The target was the chemotaxis protein CheW from Paenibacillaceae.

Target sequence: MLLEQTQFIEFQIDQERYAFYIEDVQEIIKIQVLKQFPHAIPYVKGVINLRGQIVPVVSLRGLFHYREVEPTKDTRIIFVNHNNSIIGVIVDEVQRVASFSTIQPPPEKVGDMKGSTFVGIGVAEDGLVAIIRIGQIL

Starting nanobody, numbered sequentially along the chain: QVQLQESGGGLVQPGGSLRLSCAASGSTLFFFLEGWYRQPPGKQREWVATIFFFFMTFYADSVKGRFAISRDNAKNTVYLQMNDLKPEDTAVYYCNAVFFEEESWGQGTQVTVSS

Predicted starting complex, target first:
Amino acid sequence: MLLEQTQFIEFQIDQERYAFYIEDVQEIIKIQVLKQFPHAIPYVKGVINLRGQIVPVVSLRGLFHYREVEPTKDTRIIFVNHNNSIIGVIVDEVQRVASFSTIQPPPEKVGDMKGSTFVGIGVAEDGLVAIIRIGQIL
Amino acid sequence: QVQLQESGGGLVQPGGSLRLSCAASGSTLFFFLEGWYRQPPGKQREWVATIFFFFMTFYADSVKGRFAISRDNAKNTVYLQMNDLKPEDTAVYYCNAVFFEEESWGQGTQVTVSS
């Protein structure tokens, strides 16, 4: 029996493991200098010119209410699709393409966030991964 | 030059609702950020809500679940629907619009929630 494996892009925020569906991800780049705004709130990092298209960039740390940190060499921008728009999401590090043998319903709470923020919990050999879609966070 | 004009403020009882409007004029530029700030009596201006890139909305914790920001693209108008109002929401409310380094502020509209 052939089983199609759903694949994910696994990443980290503050050493916690998260994933986007690979089908939602357009591309991943190293952090770049962003056009910033006056009085930017913590979640809003600016806009970036991605091959002629202006794309908004947000901080996933900010959206998840983590403390903001300075970018490192591991910091990445994940460009995700949402309702025919592309959004850049800053994360601490991108780990791997992953598959999960089991995806469980989210618990009532994941860290400091409601479980309804998450699509599910991916079960891997070495731990648990919170699966998200950008539309459930925005 | 962009000009912003707030309206919709007034006196309301606790638990009541108001909708603020911020109309932009004199510009065809879109804004990356549009938002609401407020200045309570004797305090500094504080952030209330933001709409980023026409659709992404963010709220201060004190208003989350009670206030909703939206915009009407055809009218270049941003709204703040304020529900379940409390005395601590009493303030002058200012709208703000940002395009890169350019920032515009309205003159403010008073909201008073009687205790």
């Amino acid at each position: 029996m052939l089983l199609e494996q759903t694949q994910f892009i696994e990443f980290q925020i503050d050493q916690e493991r998260y994933a986007f569906y690979i089908e939602d991800v357009q591309e991943i780049i190293k952090i770049q200098v962003l056009k910033q705004f006056p009085h930017a709130i913590p979640y809003v990092k600016g806009v970036i010119n991605l091959r002629g298209q202006i794309v908004p960039v947000v901080s996933l740390r900010g959206l998840f209410h983590y403390r903001e940190v300075e970018p490192t060499k591991d910091t990445r921008i994940i460009f995700v699709n949402h309702n025919n728009s592309i959004i850049g999401v800053i994360v601490d590090e991108v780990q791997r393409v992953a598959s999960f043998s089991t995806i469980q319903p989210p618990p009532e709470k994941v860290g400091d966030m409601k479980g309804s923020t998450f699509v599910g919990i991916g079960v891997a050999e070495d731990g648990l991964v919170a699966i998200i879609r950008i539309g459930q966070i925005l | 030059q962009v000009q912003l004009q707030e309206s919709g403020g007034g006196l309301v009882q606790p638990g009541g609702s108001l909708r603020l409007s911020c109309a932009a004029s004199g510009s065809t530029l879109f804004f990356f950020l549009e938002g609401w700030y407020r200045q309570p009596p004797g305090k500094q201006r504080e952030w209330v809500a933001t709409i980023f890139f026409f659709f992404m909305t963010f709220y201060a914790d004190s208003v989350k679940g009670r206030f909703a920001i939206s915009r009407d693209n055809a009218k270049n108008t941003v709204y703040l629907q304020m529900n379940d109002l409390k005395p601590e929401d009493t303030a002058v409310y200012y709208c703000n619009a940002v395009f890169f380094e350019e920032e515009s502020w309205g003159q403010g509209t008073q909201v008073t929630v009687s205790s």

All structures and effects described here were computed, and none was measured in an experiment.

## Step 1: CDR2 and CDR3

The swaps Phe53Asn, Met56Ala and Glu102Asp gave lower predicted affinity than the starting design, which remained the incumbent. Binder Phe53 had packed against target Val47, Ile54 and Pro56, and binder Met56 against target Pro56, Ile87 and Leu138; Glu102 had no steady partner. The variant could not be placed reliably. Removing nonpolar surface opposite a hydrophobic patch may have hurt, but no single swap could be blamed.

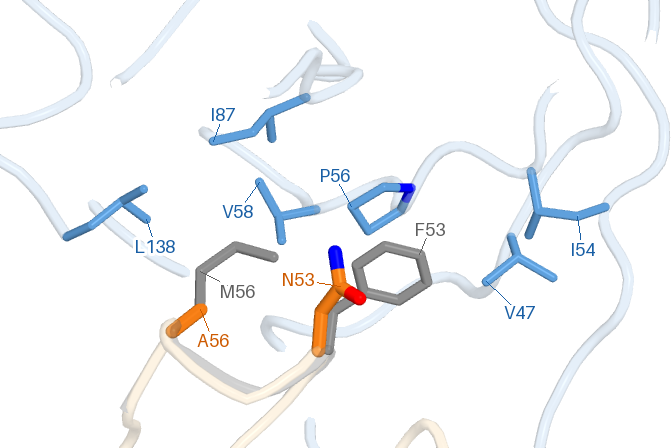
Met56Ala and Phe53Asn laid onto the earlier pose near target Val47, Ile54, Pro56 and Ile87, with old side chains gray, new ones orange and target residues blue. Only one of the repeated predictions is pictured each time, with dashes for its possible hydrogen bonds; the text goes by what most predictions agree on, which may be fewer bonds.

## Step 2: Positions 32 and 53

Phe32Trp with Phe53Leu was predicted to be deleterious. Both binder phenylalanines had rested on target Val47 and Ile54, with Phe32 also reaching target Phe37. The replacements were still hydrophobic, yet the modelled pose was uncertain, suggesting that shape mattered as well.

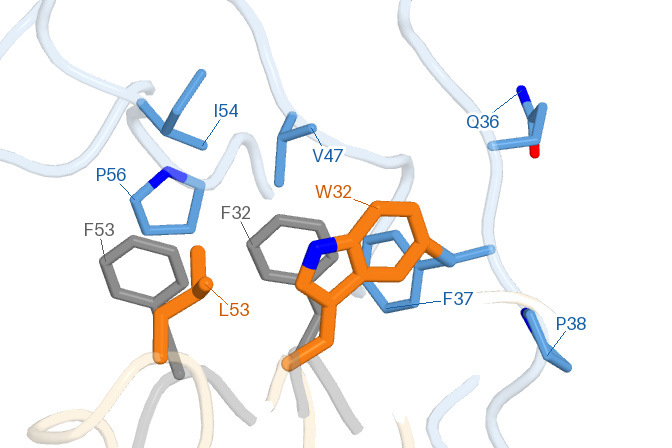
Phe32Trp and Phe53Leu with target Phe37, Val47, Ile54 and Pro56.

## Step 3: The CDR2 phenylalanines

With Phe52Leu, Phe53Tyr and Phe55Met, predicted binding was weaker. Binder Phe52 had lain against target Phe37, Val44, Pro56 and Val58, Phe53 had covered the adjoining patch, and Phe55 had met target Ile87. No dependable pose emerged. Leucine gives up a flat ring and tyrosine adds a polar hydroxyl, either of which could have fitted this surface less well.

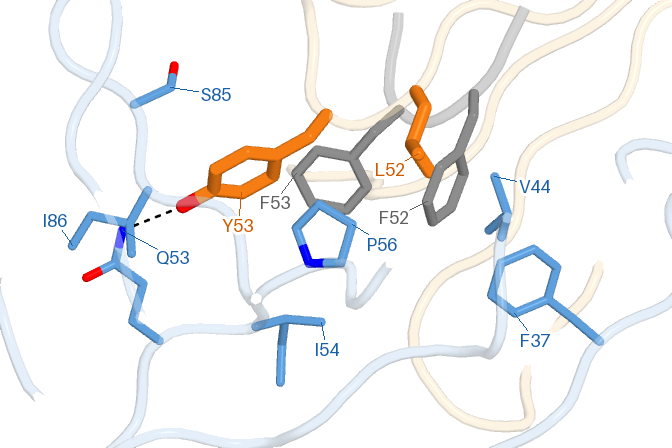
Phe53Tyr and Phe52Leu with target Phe37, Val44, Ile54 and Pro56.

## Step 4: Positions 50 and 52

Thr50Ile and Phe52Tyr together were predicted to destabilize the complex. Binder Thr50 had only grazed target Ile41, whereas Phe52 sat among nonpolar target side chains. Burying a hydroxyl there may have been costly, although the variant's position was too uncertain to show this.

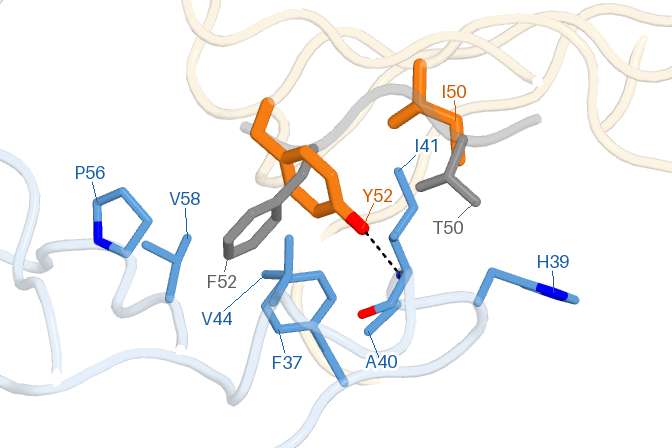
Phe52Tyr and Thr50Ile with target Phe37, Ile41, Val44 and Pro56.

## Step 5: Position 98

Val98Gln raised predicted affinity and became the incumbent. In CDR3, the valine had packed on target Phe37 and Pro38. Glutamine kept the Phe37 contact, reached target His39 and hydrogen-bonded to its backbone. Elsewhere, binder Leu33 gained target Ala40, and binder Phe32 lost target Val47. The likely benefit came from the amide, which could pair with a loop backbone as valine's side chain could not.

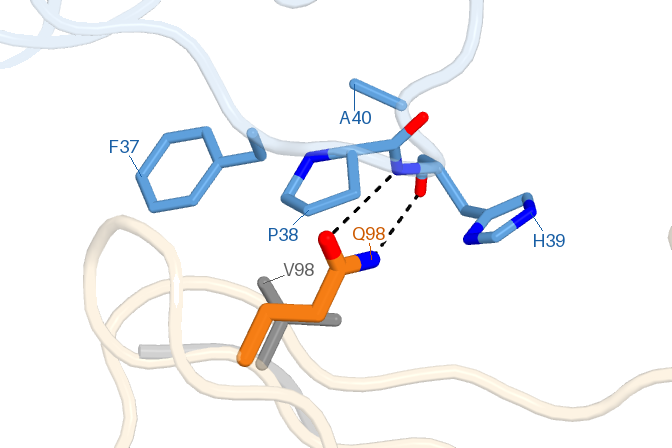
Val98Gln beside target Phe37, Pro38, His39 and Ala40.

## Step 6: Positions 54 and 99

Phe54Asn and Phe99Asp were predicted to be beneficial, and both were carried forward. Neither binder phenylalanine had held a steady contact. Asn54 now brushed target Ser85, and Asp99 brushed target Phe37 and Pro38.

Larger changes occurred elsewhere. Binder Leu33 traded target Ala40 and Val44 for Ile41, and framework Tyr37 and Trp47 gained target His39 and Pro42, respectively, while binder Phe52 lost target Val58. Replacing idle rings with polar groups may have helped the binder settle against this target loop.

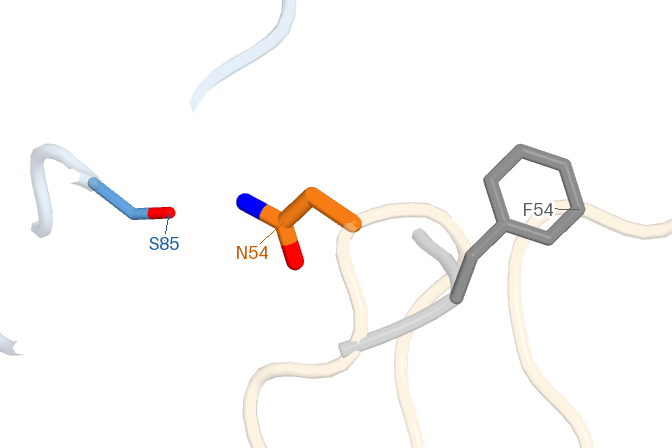
Phe54Asn near target Ser85, with the old binder laid onto the new pose.

## Step 7: Position 59

Tyr59Ser lowered predicted affinity and was dropped. The backbone of binder Tyr59 had hydrogen-bonded to target Tyr43, but serine made no lasting contact. The binder shifted, undoing the previous step's gains on target His39, Ile41 and Pro42 and restoring older contacts. Serine has the same backbone atoms, so the tyrosine side chain probably helped hold them in position.

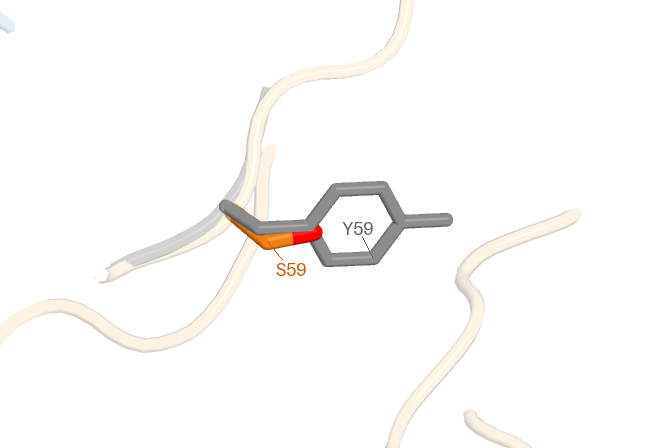
Tyr59Ser, with the old binder laid onto the new pose and no target residue close enough to draw.

## Step 8: Positions 52 and 54

Predicted binding was weaker after Phe52Leu and Asn54Leu. Binder Leu52 kept target Phe37 and Pro56 but exchanged Val47 for Val44, and Leu54 lost the light touch on target Ser85. Binder Phe53 and Phe55 picked up contacts, while Met56 lost target His82 and Ser85, and Phe58 lost target Pro56. The redistributed CDR2 packing apparently fitted less well.

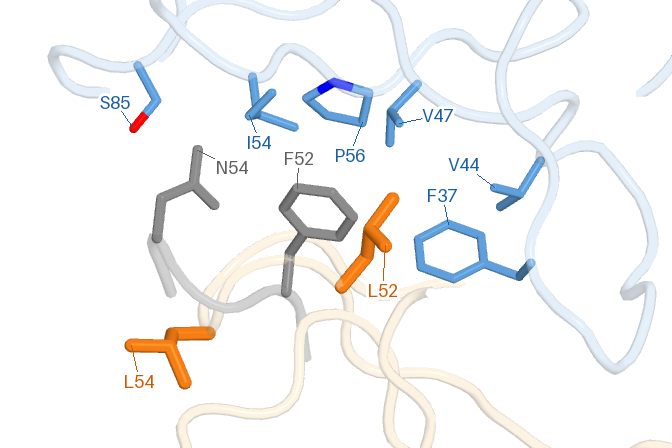
Phe52Leu and Asn54Leu with target Phe37, Val44, Val47, Pro56 and Ser85.

## Step 9: Positions 33 and 100

Leu33Arg with Phe100Trp was predicted to be strongly deleterious. Binder Leu33, in CDR1, had packed on target Phe37 and Ile41, and binder Phe100 on target Lys35, Phe37 and Val47. No reliable arrangement was found for the variant. A charge between hydrophobic residues, or a larger ring beside target Phe37, could have disrupted this cluster.

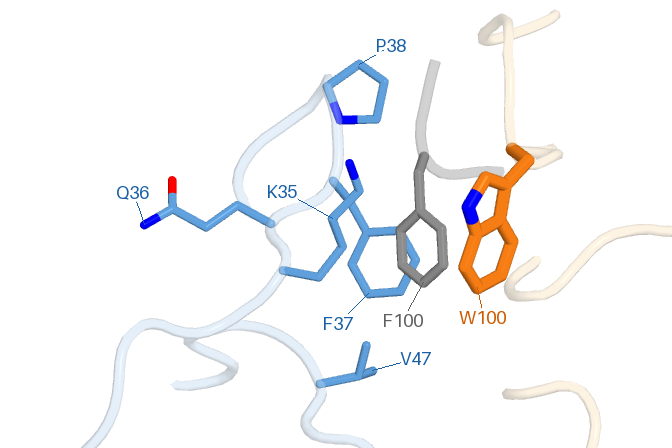
Phe100Trp laid onto the earlier pose near target Lys35, Phe37 and Val47.

## Step 10: Positions 33, 98 and 100

Leu33Lys, Gln98Asn and Phe100Ile gave much lower predicted affinity. All the original residues had packed on target Phe37, and the variant's placement was unresolved. Lysine again brought charge to a nonpolar site, asparagine may have been too short to reach the backbone of target His39, and isoleucine lacked the ring. Their separate effects were unknown.

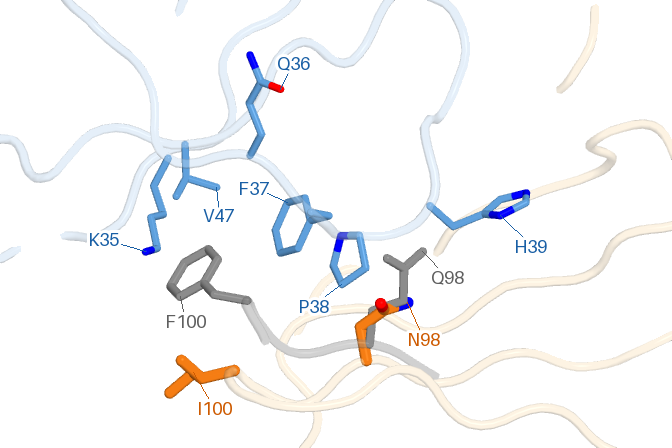
Phe100Ile and Gln98Asn laid onto the earlier pose near target Lys35, Phe37, His39 and Val47.

## Step 11: Positions 33 and 52

The pair Leu33Trp and Phe52Tyr was predicted to destabilize the complex greatly. Binder Leu33 and Phe52 had shared target Phe37, with the leucine also against Ile41 and the ring against Val47 and Pro56. The model offered no trustworthy pose. Tryptophan is uncharged, so excess bulk at position 33 was a possible cause, as was the hydroxyl at 52.

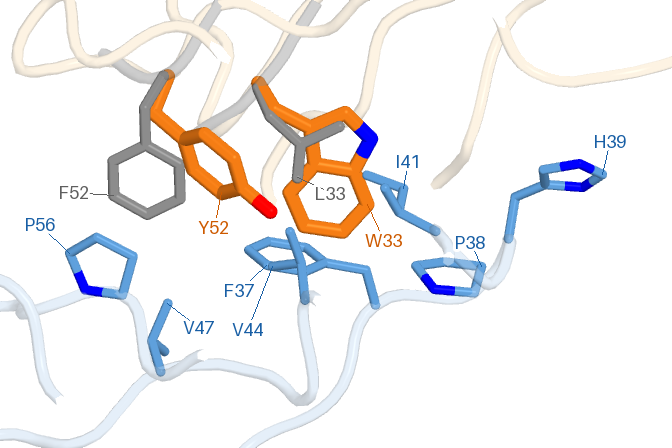
Phe52Tyr and Leu33Trp laid onto the earlier pose near target Phe37, Ile41, Val47 and Pro56.

## Step 12: Position 99

Asp99Glu alone made predicted binding far weaker. Binder Asp99 had only skimmed target Phe37 and Pro38, and glutamate kept its charge while adding a methylene group. Even so, the variant could not be positioned with confidence. The contacts did not explain so large an effect.

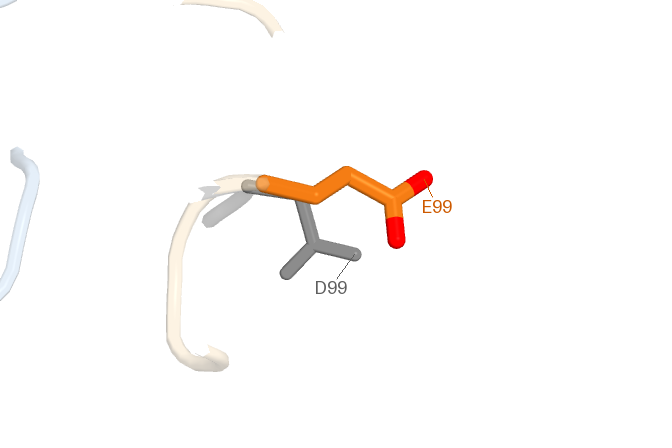
Asp99Glu, with no target residue close enough to draw.

## Step 13: Positions 30 and 102

Phe30Ser and Glu102Ser were predicted to stabilize the complex, giving a new incumbent. Binder position 30 had no steady target contact before or after, and position 102 touched target Pro38 only lightly in both designs. An unused ring and a negative charge were removed, but the contacts revealed no reason for the gain.

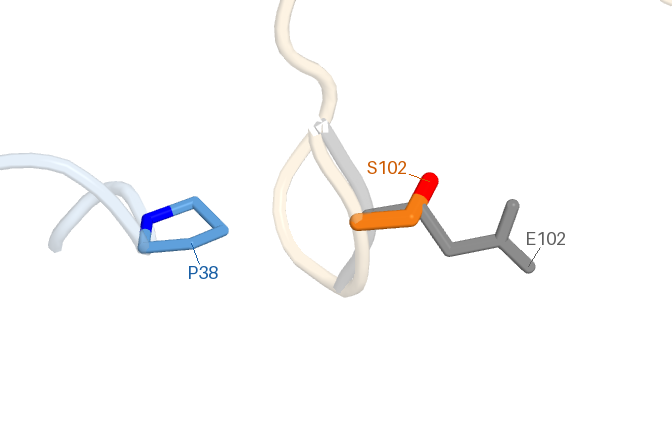
Glu102Ser beside target Pro38.

## Step 14: Positions 59, 98 and 103

Combining Tyr59Gly, Gln98Val and Glu103Leu left predicted affinity much lower. Binder Tyr59 had hydrogen-bonded to target Tyr43, Gln98 had bonded to the backbone of target His39, and Glu103 had packed on that histidine. The variant had no convincing pose. Steps 5 and 7 suggested that losing the glutamine and the tyrosine both contributed; the role of Glu103Leu remained open.

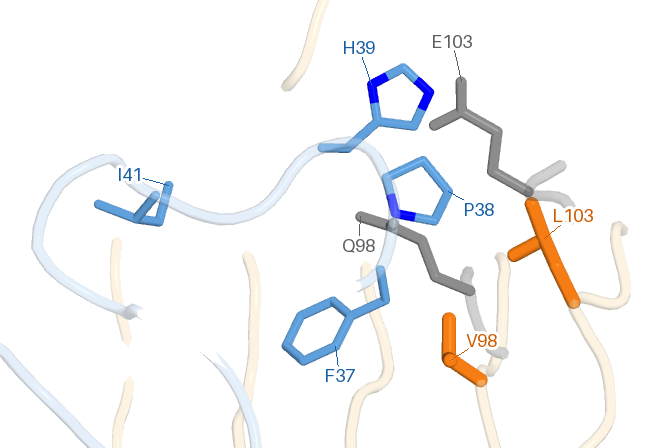
Gln98Val and Glu103Leu with target Phe37, Pro38, His39 and Ile41.

## Step 15: Positions 32, 52 and 98

Phe32Tyr, Phe52Val and Gln98Phe were predicted to be deleterious. Binder Tyr32 added target Ile54 to its Phe37 contact, but Val52 traded target Val44 and Pro56 for Ile41, and Phe98 lost both the packing and the hydrogen bond with target His39. The binder moved, pulling framework Trp47 off target Ile41 and Tyr43. New packing by binder Phe53 and Phe55 apparently did not compensate.

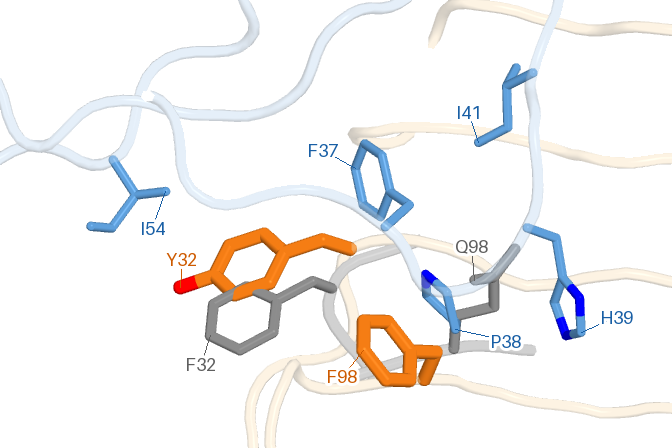
Gln98Phe and Phe32Tyr with target Phe37, Pro38, His39 and Ile54.

## Step 16: Position 59

For Tyr59Leu, predicted binding was weaker than the incumbent's. As with serine, the backbone hydrogen bond to target Tyr43 vanished and the pose shifted. Binder Leu33 lost target Ile41 and binder Trp47 lost target Pro42, although some packing formed elsewhere. Neither a small polar residue nor an aliphatic one had substituted for tyrosine, supporting an indirect, positioning role for its side chain.

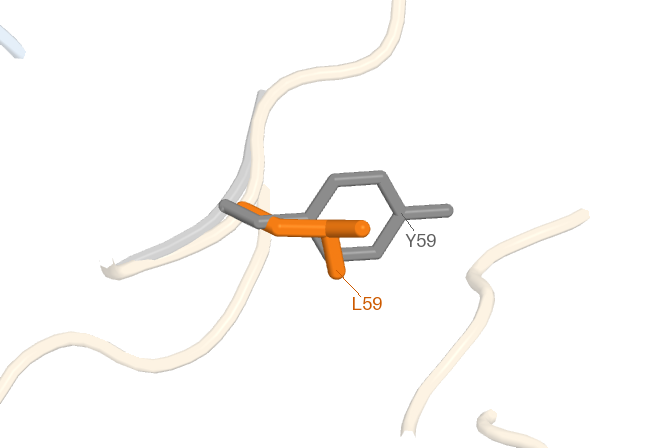
Tyr59Leu, with the old binder laid onto the new pose and no target residue within drawing range.

## Step 17: Positions 32, 55 and 56

Phe32Val, Phe55Gly and Met56Ala gave higher predicted affinity and were kept. Binder Val32 still packed on target Phe37. Gly55 grazed target Ser85, where the phenylalanine had lacked a steady partner, and Ala56 retained target Ile87 while giving up His82 and Ser85. Binder Phe53 lost target Ile54, and Gln98 lost target Pro38.

Binder Asn54, itself unchanged, now formed a hydrogen bond from its backbone to target Ser85 and another to the backbone of target Ile86. Smaller neighbors may have let it approach that strand. Met56Ala had also been part of step 1, a reminder that a combined outcome is no verdict on each swap.

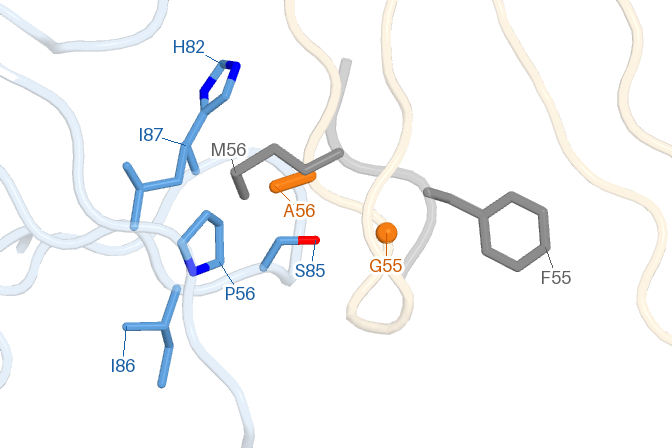
Met56Ala and Phe55Gly with target Pro56, His82, Ser85, Ile86 and Ile87.

## What the predictions favored

The design from step 17 was the best overall, carrying Phe30Ser, Phe32Val, Phe54Asn, Phe55Gly, Met56Ala, Val98Gln, Phe99Asp and Glu102Ser. Its predicted binding was far stronger than the start's, and its interface was modelled with moderate confidence.

Final sequence: QVQLQESGGGLVQPGGSLRLSCAASGSTLSFVLEGWYRQPPGKQREWVATIFFNGATFYADSVKGRFAISRDNAKNTVYLQMNDLKPEDTAVYYCNAQDFESESWGQGTQVTVSS

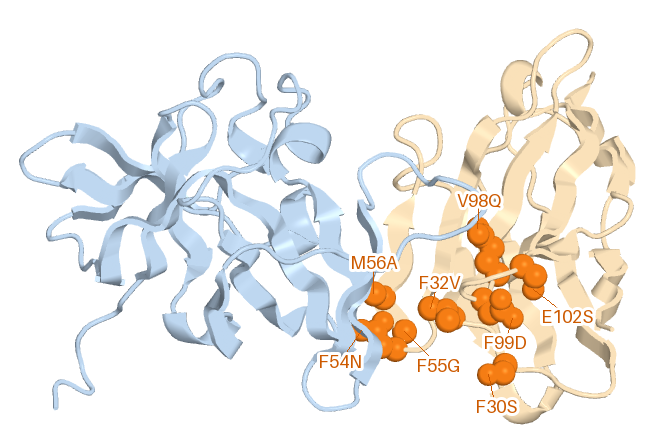
The final complex, with the target pale blue, the binder pale orange and side chains that differ from the start as orange spheres.

The predictions favored a hydrophobic cluster around target Phe37, formed by binder Val32, Leu33, Phe52 and Phe100. Framework Trp47 covered target Ile41, Pro42 and Tyr43, while binder Phe58 spanned target Tyr43, Val44, Pro56, Val58, Ile87 and Leu138; neither was varied.

Around this core, the models preferred well-placed hydrogen bonds: glutamine at binder position 98 for the backbone of target His39, tyrosine at 59 with its backbone facing target Tyr43, and asparagine at 54, followed by small residues, for target Ser85 and Ile86. Framework Asp61 and Lys64 added bonds to target His65 and the backbone of target Ile137.

Single swaps argued against replacing binder Tyr59 or Gln98, or lengthening Asp99. Combined swaps argued, less directly, against charge or bulk at 33 and against replacing the phenylalanines at 52, 53 and 100. Overall, the predictions favored keeping the rings that packed against CheW and using small or polar residues where rings had found no partner.